# Fitting a nanobody to the strand and helix of TusA

This site on the bacterial sulfurtransferase TusA poses a mixed chemical problem. An exposed strand edge offers backbone hydrogen bonds, while the neighbouring helix puts acidic side chains right beside nonpolar surface. A binder has to cover the greasy parts without leaving polar groups cut off from water and unpaired.

Target sequence: MSIDYTLDLRGESCPYPVIYTLETLRDMKKGELLQVIVDCPAAFRNVPEEVVKHGYTLAQEPVKKGQELFFYIIA

Starting nanobody (VHH): EVQLVESGGGLVQPGGSLTLSCAASGFSISNLVMAWYRQAPGKKRELVAGILSSRVTLYMDSVKGRFTISRDNAKNSVYLQMNSLRAEDTAVYYCATNIDSDSSSFILESDYDLWGQGTLVTVSS

Predicted structure:
Amino acid sequence: MSIDYTLDLRGESCPYPVIYTLETLRDMKKGELLQVIVDCPAAFRNVPEEVVKHGYTLAQEPVKKGQELFFYIIA
Amino acid sequence: EVQLVESGGGLVQPGGSLTLSCAASGFSISNLVMAWYRQAPGKKRELVAGILSSRVTLYMDSVKGRFTISRDNAKNSVYLQMNSLRAEDTAVYYCATNIDSDSSSFILESDYDLWGQGTLVTVSS
């Protein structure tokens, strides 16, 4: 899997993880892969729910590493 | 009169480190997106890393874990710490911002309206 960009949202709380993720995806080329890193529990659910609602696809199950969650989203 | 001035480039061996600096004058960076781009010979200019005023960062994959973007608002400066340098990192590195931006996206090069002159990084044995 070839990641194009990594967006580091550690330390960010609602609603900013969703906002920043969607704005980044909007400007990426279709088919590019965005890795998103969050450490806020509300973002663990809100980010994947909102990207799917906006028509984007998760390329794989989120990966948890300690208190951090890694999403892989197709633009 | 606004400008960005990069410094810190040079010749370094593979595996080495450099710290690039970008000093802004004529305006404050405190509320602006700041980015580092690079352009290798014969290649398109590409986004390396970006940092928002909120400390959110974005990295291109090939530099993730090796490069760190940071800002120091008191010095009106942005930095790129480059570790574990490789030959493929050889390029002219540019600092850029969008002075009028309230955007929270880094991606669109055309949104950046102020650019430095560039500083050359050469990674060679």

The structures and outcomes here were all computed rather than measured, so every effect on binding is a prediction. Numbering runs sequentially along each chain and follows no antibody scheme.

In the starting model, binder Thr57, Tyr59 and Asp61 paired backbone to backbone with target Asp8, Thr6 and Asp4. CDR2 side chains lay against the strand and target Tyr20, while CDR3 met the helix around target Asp27. Each variant was made from, and compared with, the current lead, meaning the best design up to that point.

## 1. L58F/S104R/I107V

With L58F/S104R/I107V in place, the binder was predicted to bind far worse. Binder Leu58 had rested on target Tyr5 and Leu7, and binder Ile107 on target Tyr5, Thr24, Asp27 and Met28. Binder Ser104 had only grazed target Glu23. The variant gave no reliable pose. A bulkier ring at 58 or a shorter chain at 107 could have spoiled the fit, but neither was isolated.

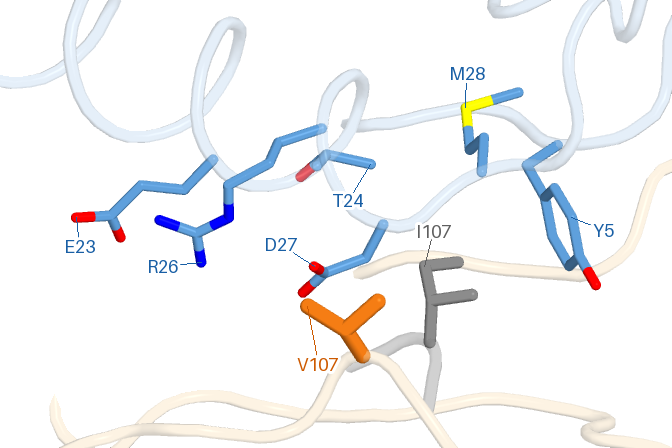
I107V laid onto the earlier pose near target Tyr5, Thr24, Asp27 and Met28, with the old side chain gray, the new one orange and target residues blue. In every panel, a dashed line is a polar contact in that particular model; the text goes by what most predictions agree on, which may be fewer bonds.

## 2. L108Y

My read on L108Y was a predicted loss in affinity. Binder Leu108 had leaned against target Asp27, and with tyrosine there the complex could not be placed with confidence. A long, rigid ring may fit that stretch of helix less easily than leucine.

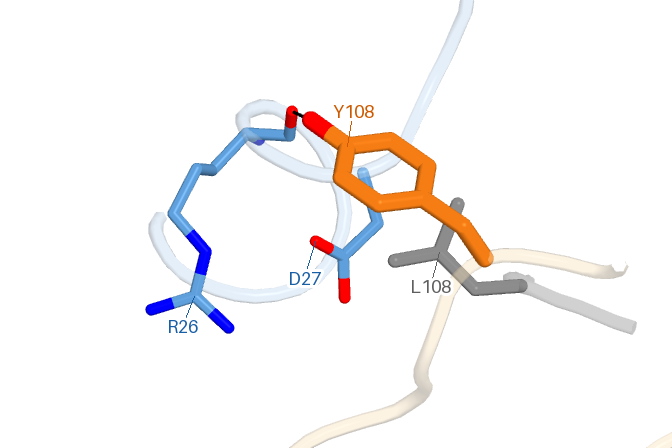
L108Y beside target Arg26 and Asp27.

## 3. D102Y

D102Y left the modelled stability of the complex about unchanged, and it was not kept. Neither side chain at binder position 102 held a steady contact with the target. The hydrogen bond from binder Ser54 to target Tyr20 disappeared, which suggests it contributed little.

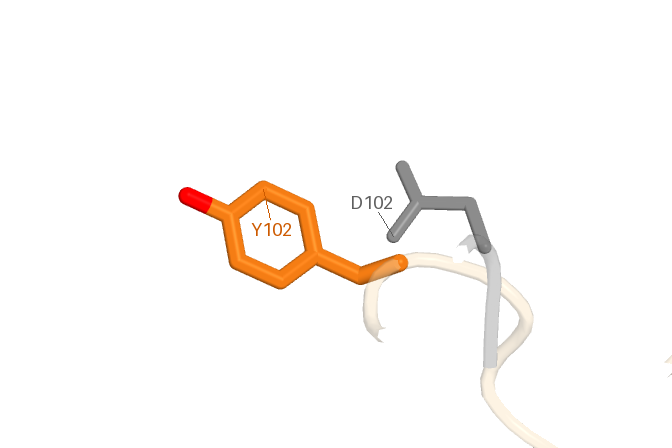
D102Y, with no target residue close enough to draw.

## 4. S54Y/T57V/F106Y

Carrying S54Y/T57V/F106Y, the binder was expected to bind about the same. Position 54 lost its hydrogen bond to target Tyr20. Binder Val57 kept the backbone bond to target Asp8 and also packed against that residue.

Binder Phe106 had only brushed target Leu7, whereas tyrosine lay against target Tyr20 and Glu23, hydrogen-bonded to Glu23 and made a backbone hydrogen bond with Asp27. Binder Ser104 gained a backbone hydrogen bond with target Arg26, but binder Ile107 slipped off target Thr24. Gains and losses may have cancelled, and the starting design remained the current lead.

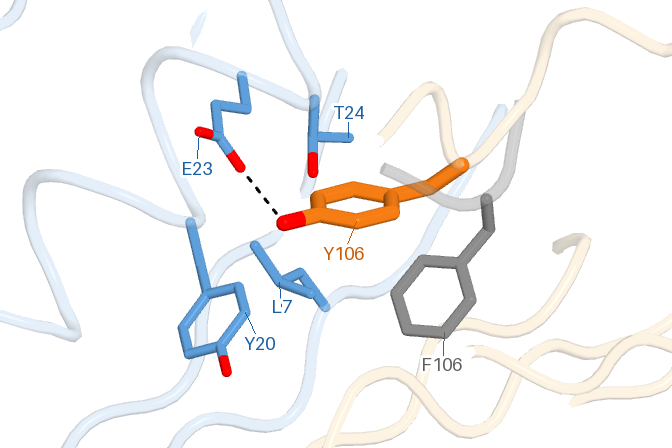
F106Y among target Leu7, Tyr20, Glu23 and Thr24.

## 5. D102S/F106M/D111R

D102S/F106M/D111R strongly stabilized the modelled complex and became the current lead. The contacts at these positions did not explain it: binder residues 102 and 111 had no lasting partner before or after, and Met106 only skimmed target Leu7, as phenylalanine had. Removing two carboxylates and adding an arginine may have eased repulsion from this acidic site, though no single change can take the credit. All three were carried forward.

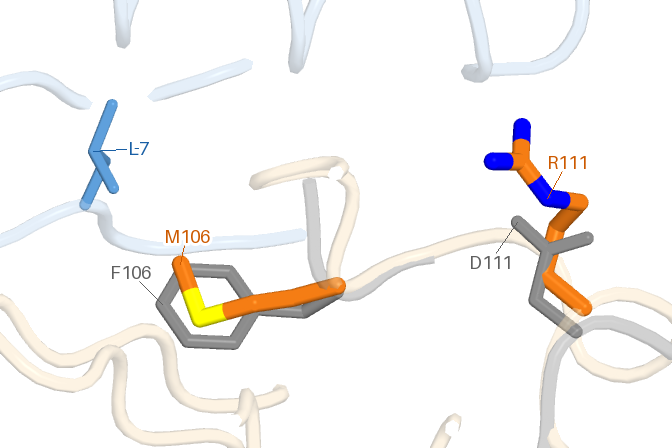
F106M and D111R, shown with target Leu7.

## 6. L52F/S104T/I107L

With L52F/S104T/I107L, predicted binding was much weaker. Binder Phe52 still touched target Tyr20. In the current lead, binder Ser104 lay against that ring and hydrogen-bonded to target Glu23, and threonine kept only the hydrogen bond. Binder Leu107 lost isoleucine's contact with target Thr24, which binder Leu58 picked up. Such conservative swaps suggest that exact shape mattered, without showing where.

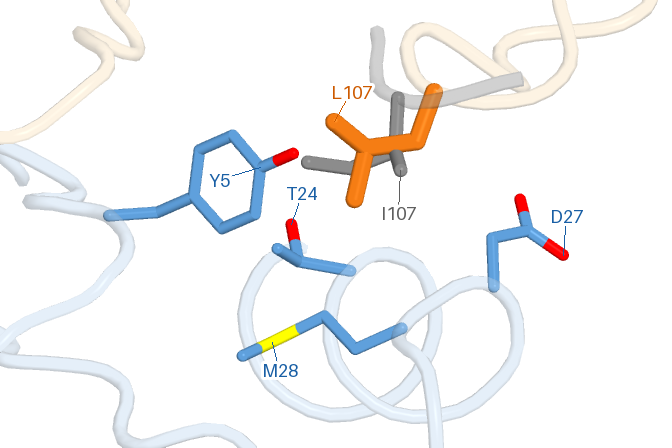
I107L against target Tyr5, Thr24, Asp27 and Met28.

## 7. L32K/S104E/E109L

I read L32K/S104E/E109L as a large loss in predicted affinity. No dependable pose emerged. Binder Leu32 and Glu109 had made no steady target contact, so my first suspect was S104E, which put a carboxylate where serine had bonded to target Glu23. Indirect effects of the other changes remained possible.

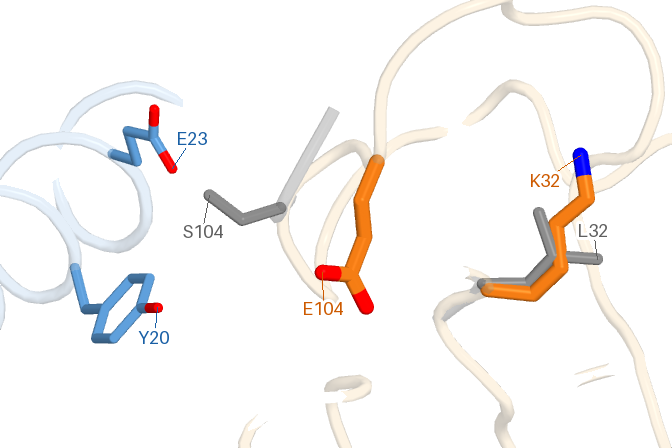
S104E and L32K laid onto the earlier pose, with target Tyr20 and Glu23.

## 8. I107G

I107G severely destabilized the computed complex, leaving no trustworthy pose. Binder Ile107 had bridged target Tyr5 on the strand and Thr24, Asp27 and Met28 around the end of the helix. Glycine removes that whole nonpolar side chain and loosens the backbone, and both effects probably hurt.

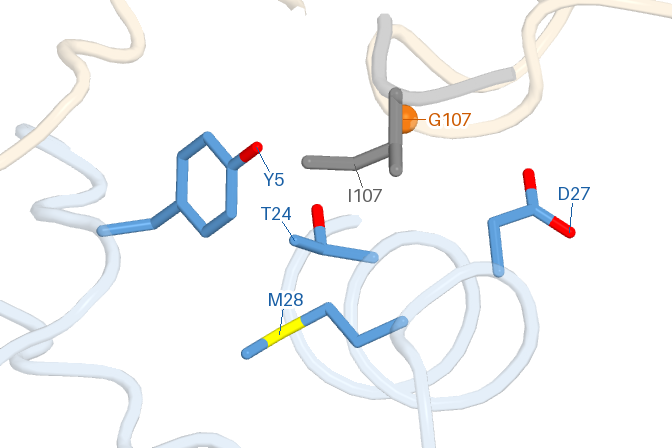
I107G beside target Tyr5, Thr24, Asp27 and Met28.

## 9. L108P

With L108P in place, the binder was predicted to hold the target far less well. Its position became uncertain, so the fate of the contact between binder residue 108 and target Asp27 could not be read. Proline restricts the backbone and lacks an amide hydrogen, which may have distorted CDR3 right next to Ile107.

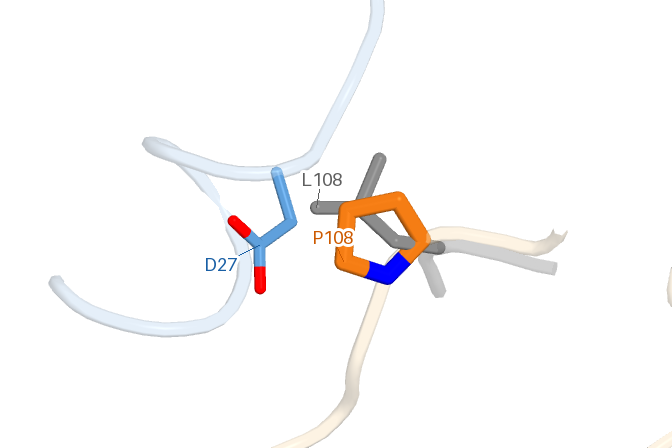
L108P next to target Asp27.

## 10. S104E/I107N/L108P

My read on S104E/I107N/L108P was a steep drop in expected affinity. The original binder residues had bonded to target Glu23 and covered the patch around target Tyr5 and Asp27, and the variant had no well-defined pose. L108P had already been very costly alone, so this said little about its companions.

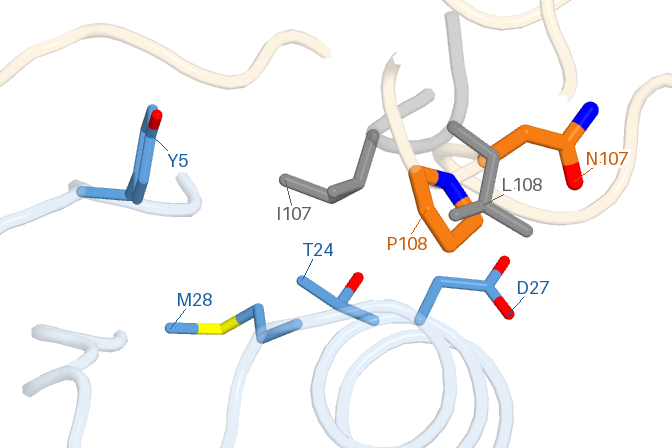
I107N and L108P near target Tyr5, Thr24, Asp27 and Met28.

## 11. L52T/S105A/I107G

L52T/S105A/I107G was predicted to destabilize the complex greatly. No convincing arrangement was found. Alanine lacks the hydroxyl that binder Ser105 offered target Asp27, and threonine at 52 has less nonpolar surface for target Tyr20. Still, I107G could have accounted for the result by itself.

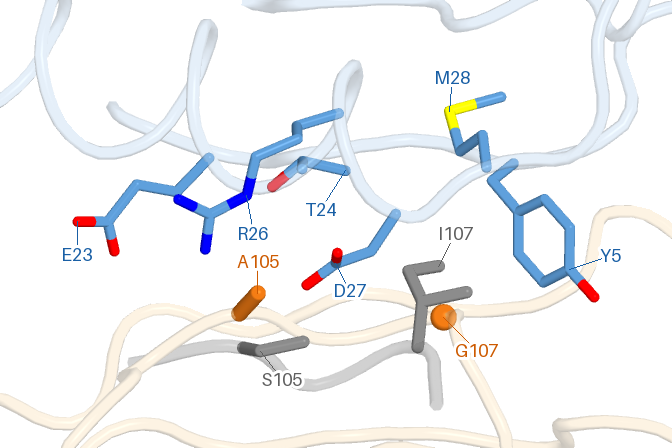
I107G and S105A near target Tyr5, Glu23, Thr24, Asp27 and Met28.

## 12. V56Y/L58T/Y59H

With V56Y/L58T/Y59H, the binder was expected to bind worse. Binder Tyr56 kept valine's contacts with target Leu9, Glu12 and Tyr20 and added Leu7, while binder His59 preserved the backbone pairing with target Thr6. Binder Thr58 traded packing on target Tyr5 and Leu7 for a hydrogen bond to the Thr6 backbone.

Elsewhere, binder Arg111 gained a salt bridge to target Asp27, and binder Asp61 lost its backbone bond to target Asp4. The new contacts apparently did not repay the losses along the strand.

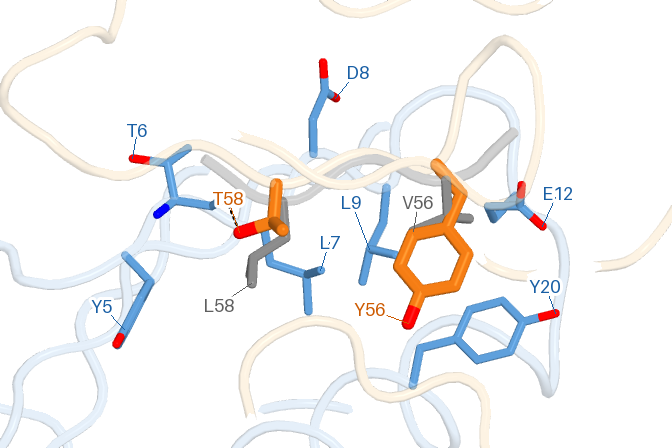
V56Y and L58T with target Tyr5, Thr6, Leu7, Leu9, Glu12 and Tyr20.

## 13. L52K

I read L52K as a large gain in predicted affinity, and it became the current lead. Binder Leu52 had simply rested on target Tyr20. Lysine kept that contact and added a salt bridge to target Glu23, while binder Met60 came to lie against target Tyr5.

Lysine probably suited this spot because its methylene chain can cover an aromatic ring while its charged tip reaches a carboxylate one helical turn away. The change was carried forward with D102S/F106M/D111R.

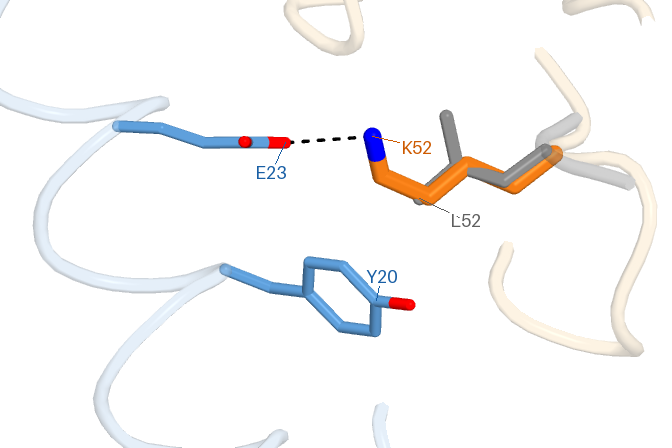
L52K beside target Tyr20 and Glu23.

## 14. I107N

I107N sharply destabilized the modelled complex. Binder Asn107 touched target Thr24 and hydrogen-bonded to its backbone, but gave up isoleucine's contacts with target Tyr5, Asp27 and Met28. Binder Leu58 also gained contact with target Thr24. Together with I107G, this suggested that the position needed nonpolar bulk, for which a hydrogen bond was a poor substitute.

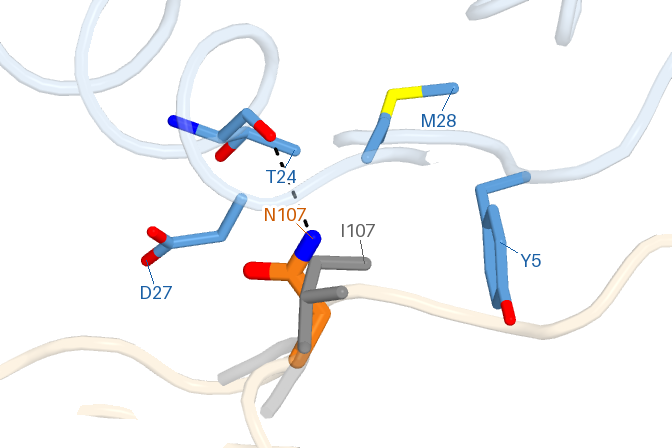
I107N among target Tyr5, Thr24, Asp27 and Met28.

## 15. S105H

With S105H in place, computed binding was far weaker. Binder Ser105 had nestled against target Asp27 and hydrogen-bonded to it, whereas histidine found no steady partner. Binder Met60 also lost touch with target Tyr5. Histidine can donate a hydrogen bond, but its ring was probably too large to do so from serine's position.

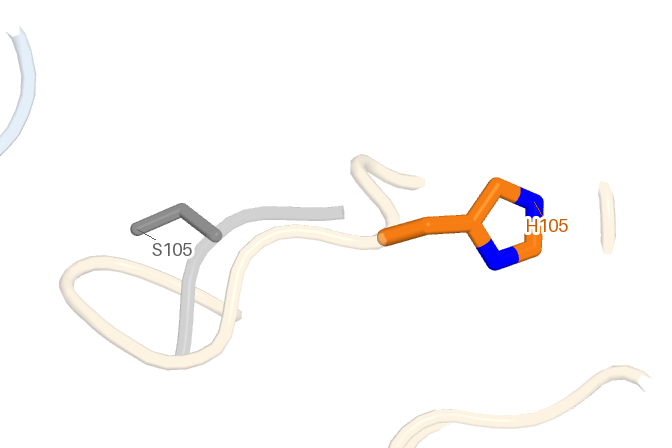
S105H with the old binder laid onto the new pose and no target residue near enough to draw.

## 16. K52N/S104E/L108P

My read on K52N/S104E/L108P was a major loss in predicted affinity. The pose was unresolved. Asparagine cannot reproduce the salt bridge from binder Lys52 to target Glu23, and glutamate at 104 would be expected to repel that same residue. With L108P also present, the blame could not be divided.

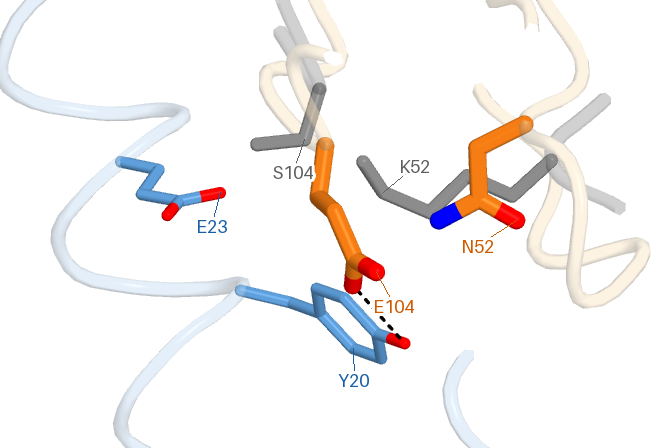
K52N and S104E near target Tyr20 and Glu23.

## 17. V56N

V56N made the computed complex much less stable. Binder Asn56 still touched target Leu9, Glu12 and Tyr20, and even added a hydrogen bond to the backbone of target Asp8, so the contacts alone did not explain the loss. My inference is that stripping water from the amide cost more than the new bond returned.

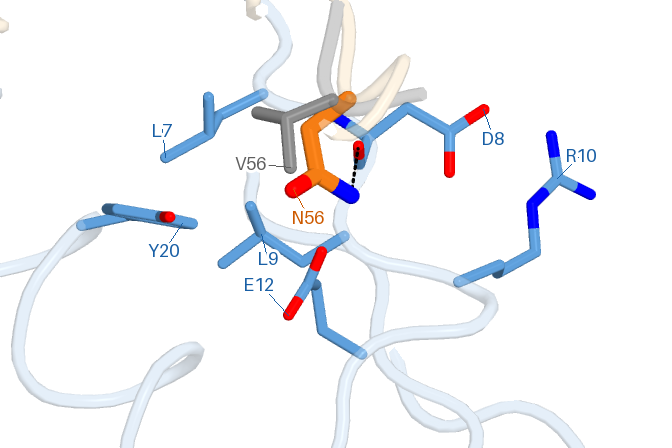
V56N among target Asp8, Leu9, Glu12 and Tyr20.

## 18. R55K

With R55K, the binder was predicted to bind about as well as before, and the current lead stood. Binder Arg55 had made only glancing contact with target Arg10 and Gly11, and lysine made none that persisted. That fits a peripheral position, although this swap did not test whether its positive charge mattered.

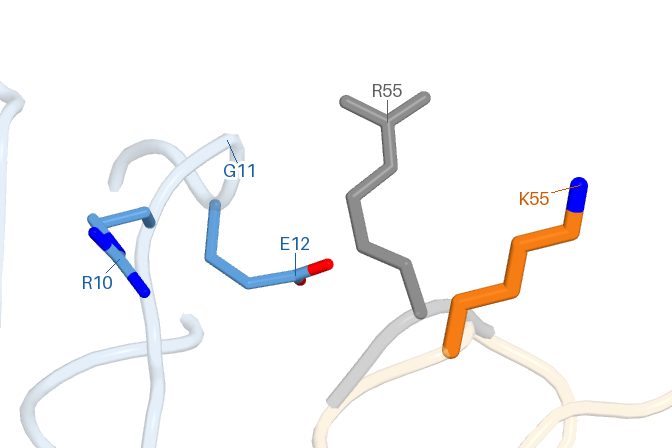
R55K near target Arg10, Gly11 and Glu12.

## 19. L58H

I read L58H as a heavy loss in expected affinity. Binder Leu58 had covered target Tyr5 and Leu7, and the histidine variant could not be positioned reliably. A flat, polar ring probably matched that greasy surface poorly. Variants with phenylalanine or threonine here had also lost ground, though both carried other changes.

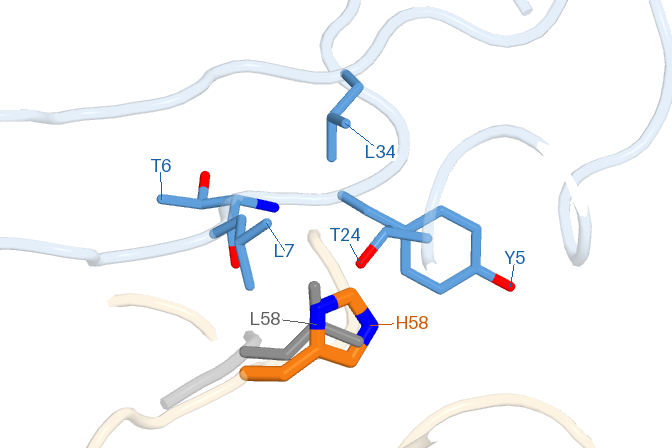
L58H near target Tyr5, Thr6, Leu7, Thr24 and Leu34.

## What this target wants from a binder

The best design overall was variant 13, carrying L52K/D102S/F106M/D111R. It was predicted to bind far better than the start, with a confidently modelled interface.

Final sequence: EVQLVESGGGLVQPGGSLTLSCAASGFSISNLVMAWYRQAPGKKRELVAGIKSSRVTLYMDSVKGRFTISRDNAKNSVYLQMNSLRAEDTAVYYCATNIDSSSSSMILESRYDLWGQGTLVTVSS

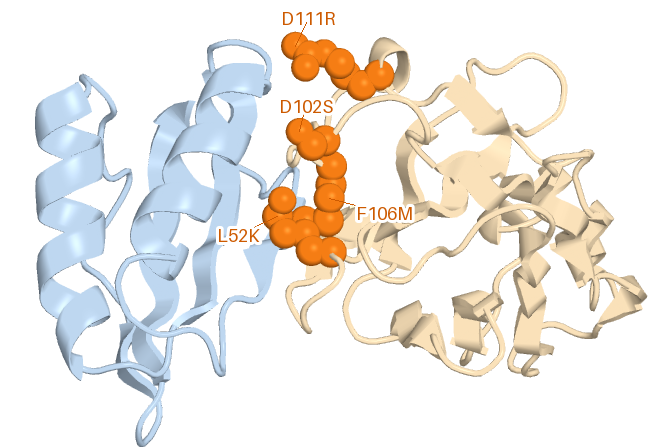
The whole final complex, with the target pale blue, the binder pale orange and side chains that differ from the start as orange spheres.

The predictions favored a binder that pairs with the target strand through the backbone of residues 57, 59 and 61, with aliphatic side chains alongside. Binder Val56 covered target Leu9 and Tyr20, binder Leu58 covered target Tyr5 and Leu7, and binder Ile107 spanned strand and helix. A polar replacement at any of these three was very costly, even when it made a hydrogen bond.

Along the acidic helix, the models favored lysine at binder position 52, reaching across target Tyr20 to Glu23, and a small hydrogen-bond donor at 105 for target Asp27. Binder Ser104 also bonded to target Glu23, though it was never changed alone, and leucine at 108 did better than tyrosine or proline. A less acidic CDR3 appeared helpful, with the caveat that those changes came together with F106M.

The predictions argued against polar groups on the nonpolar patches, glycine at 107, proline at 108, bulk at 105 and, more tentatively, a carboxylate facing target Glu23.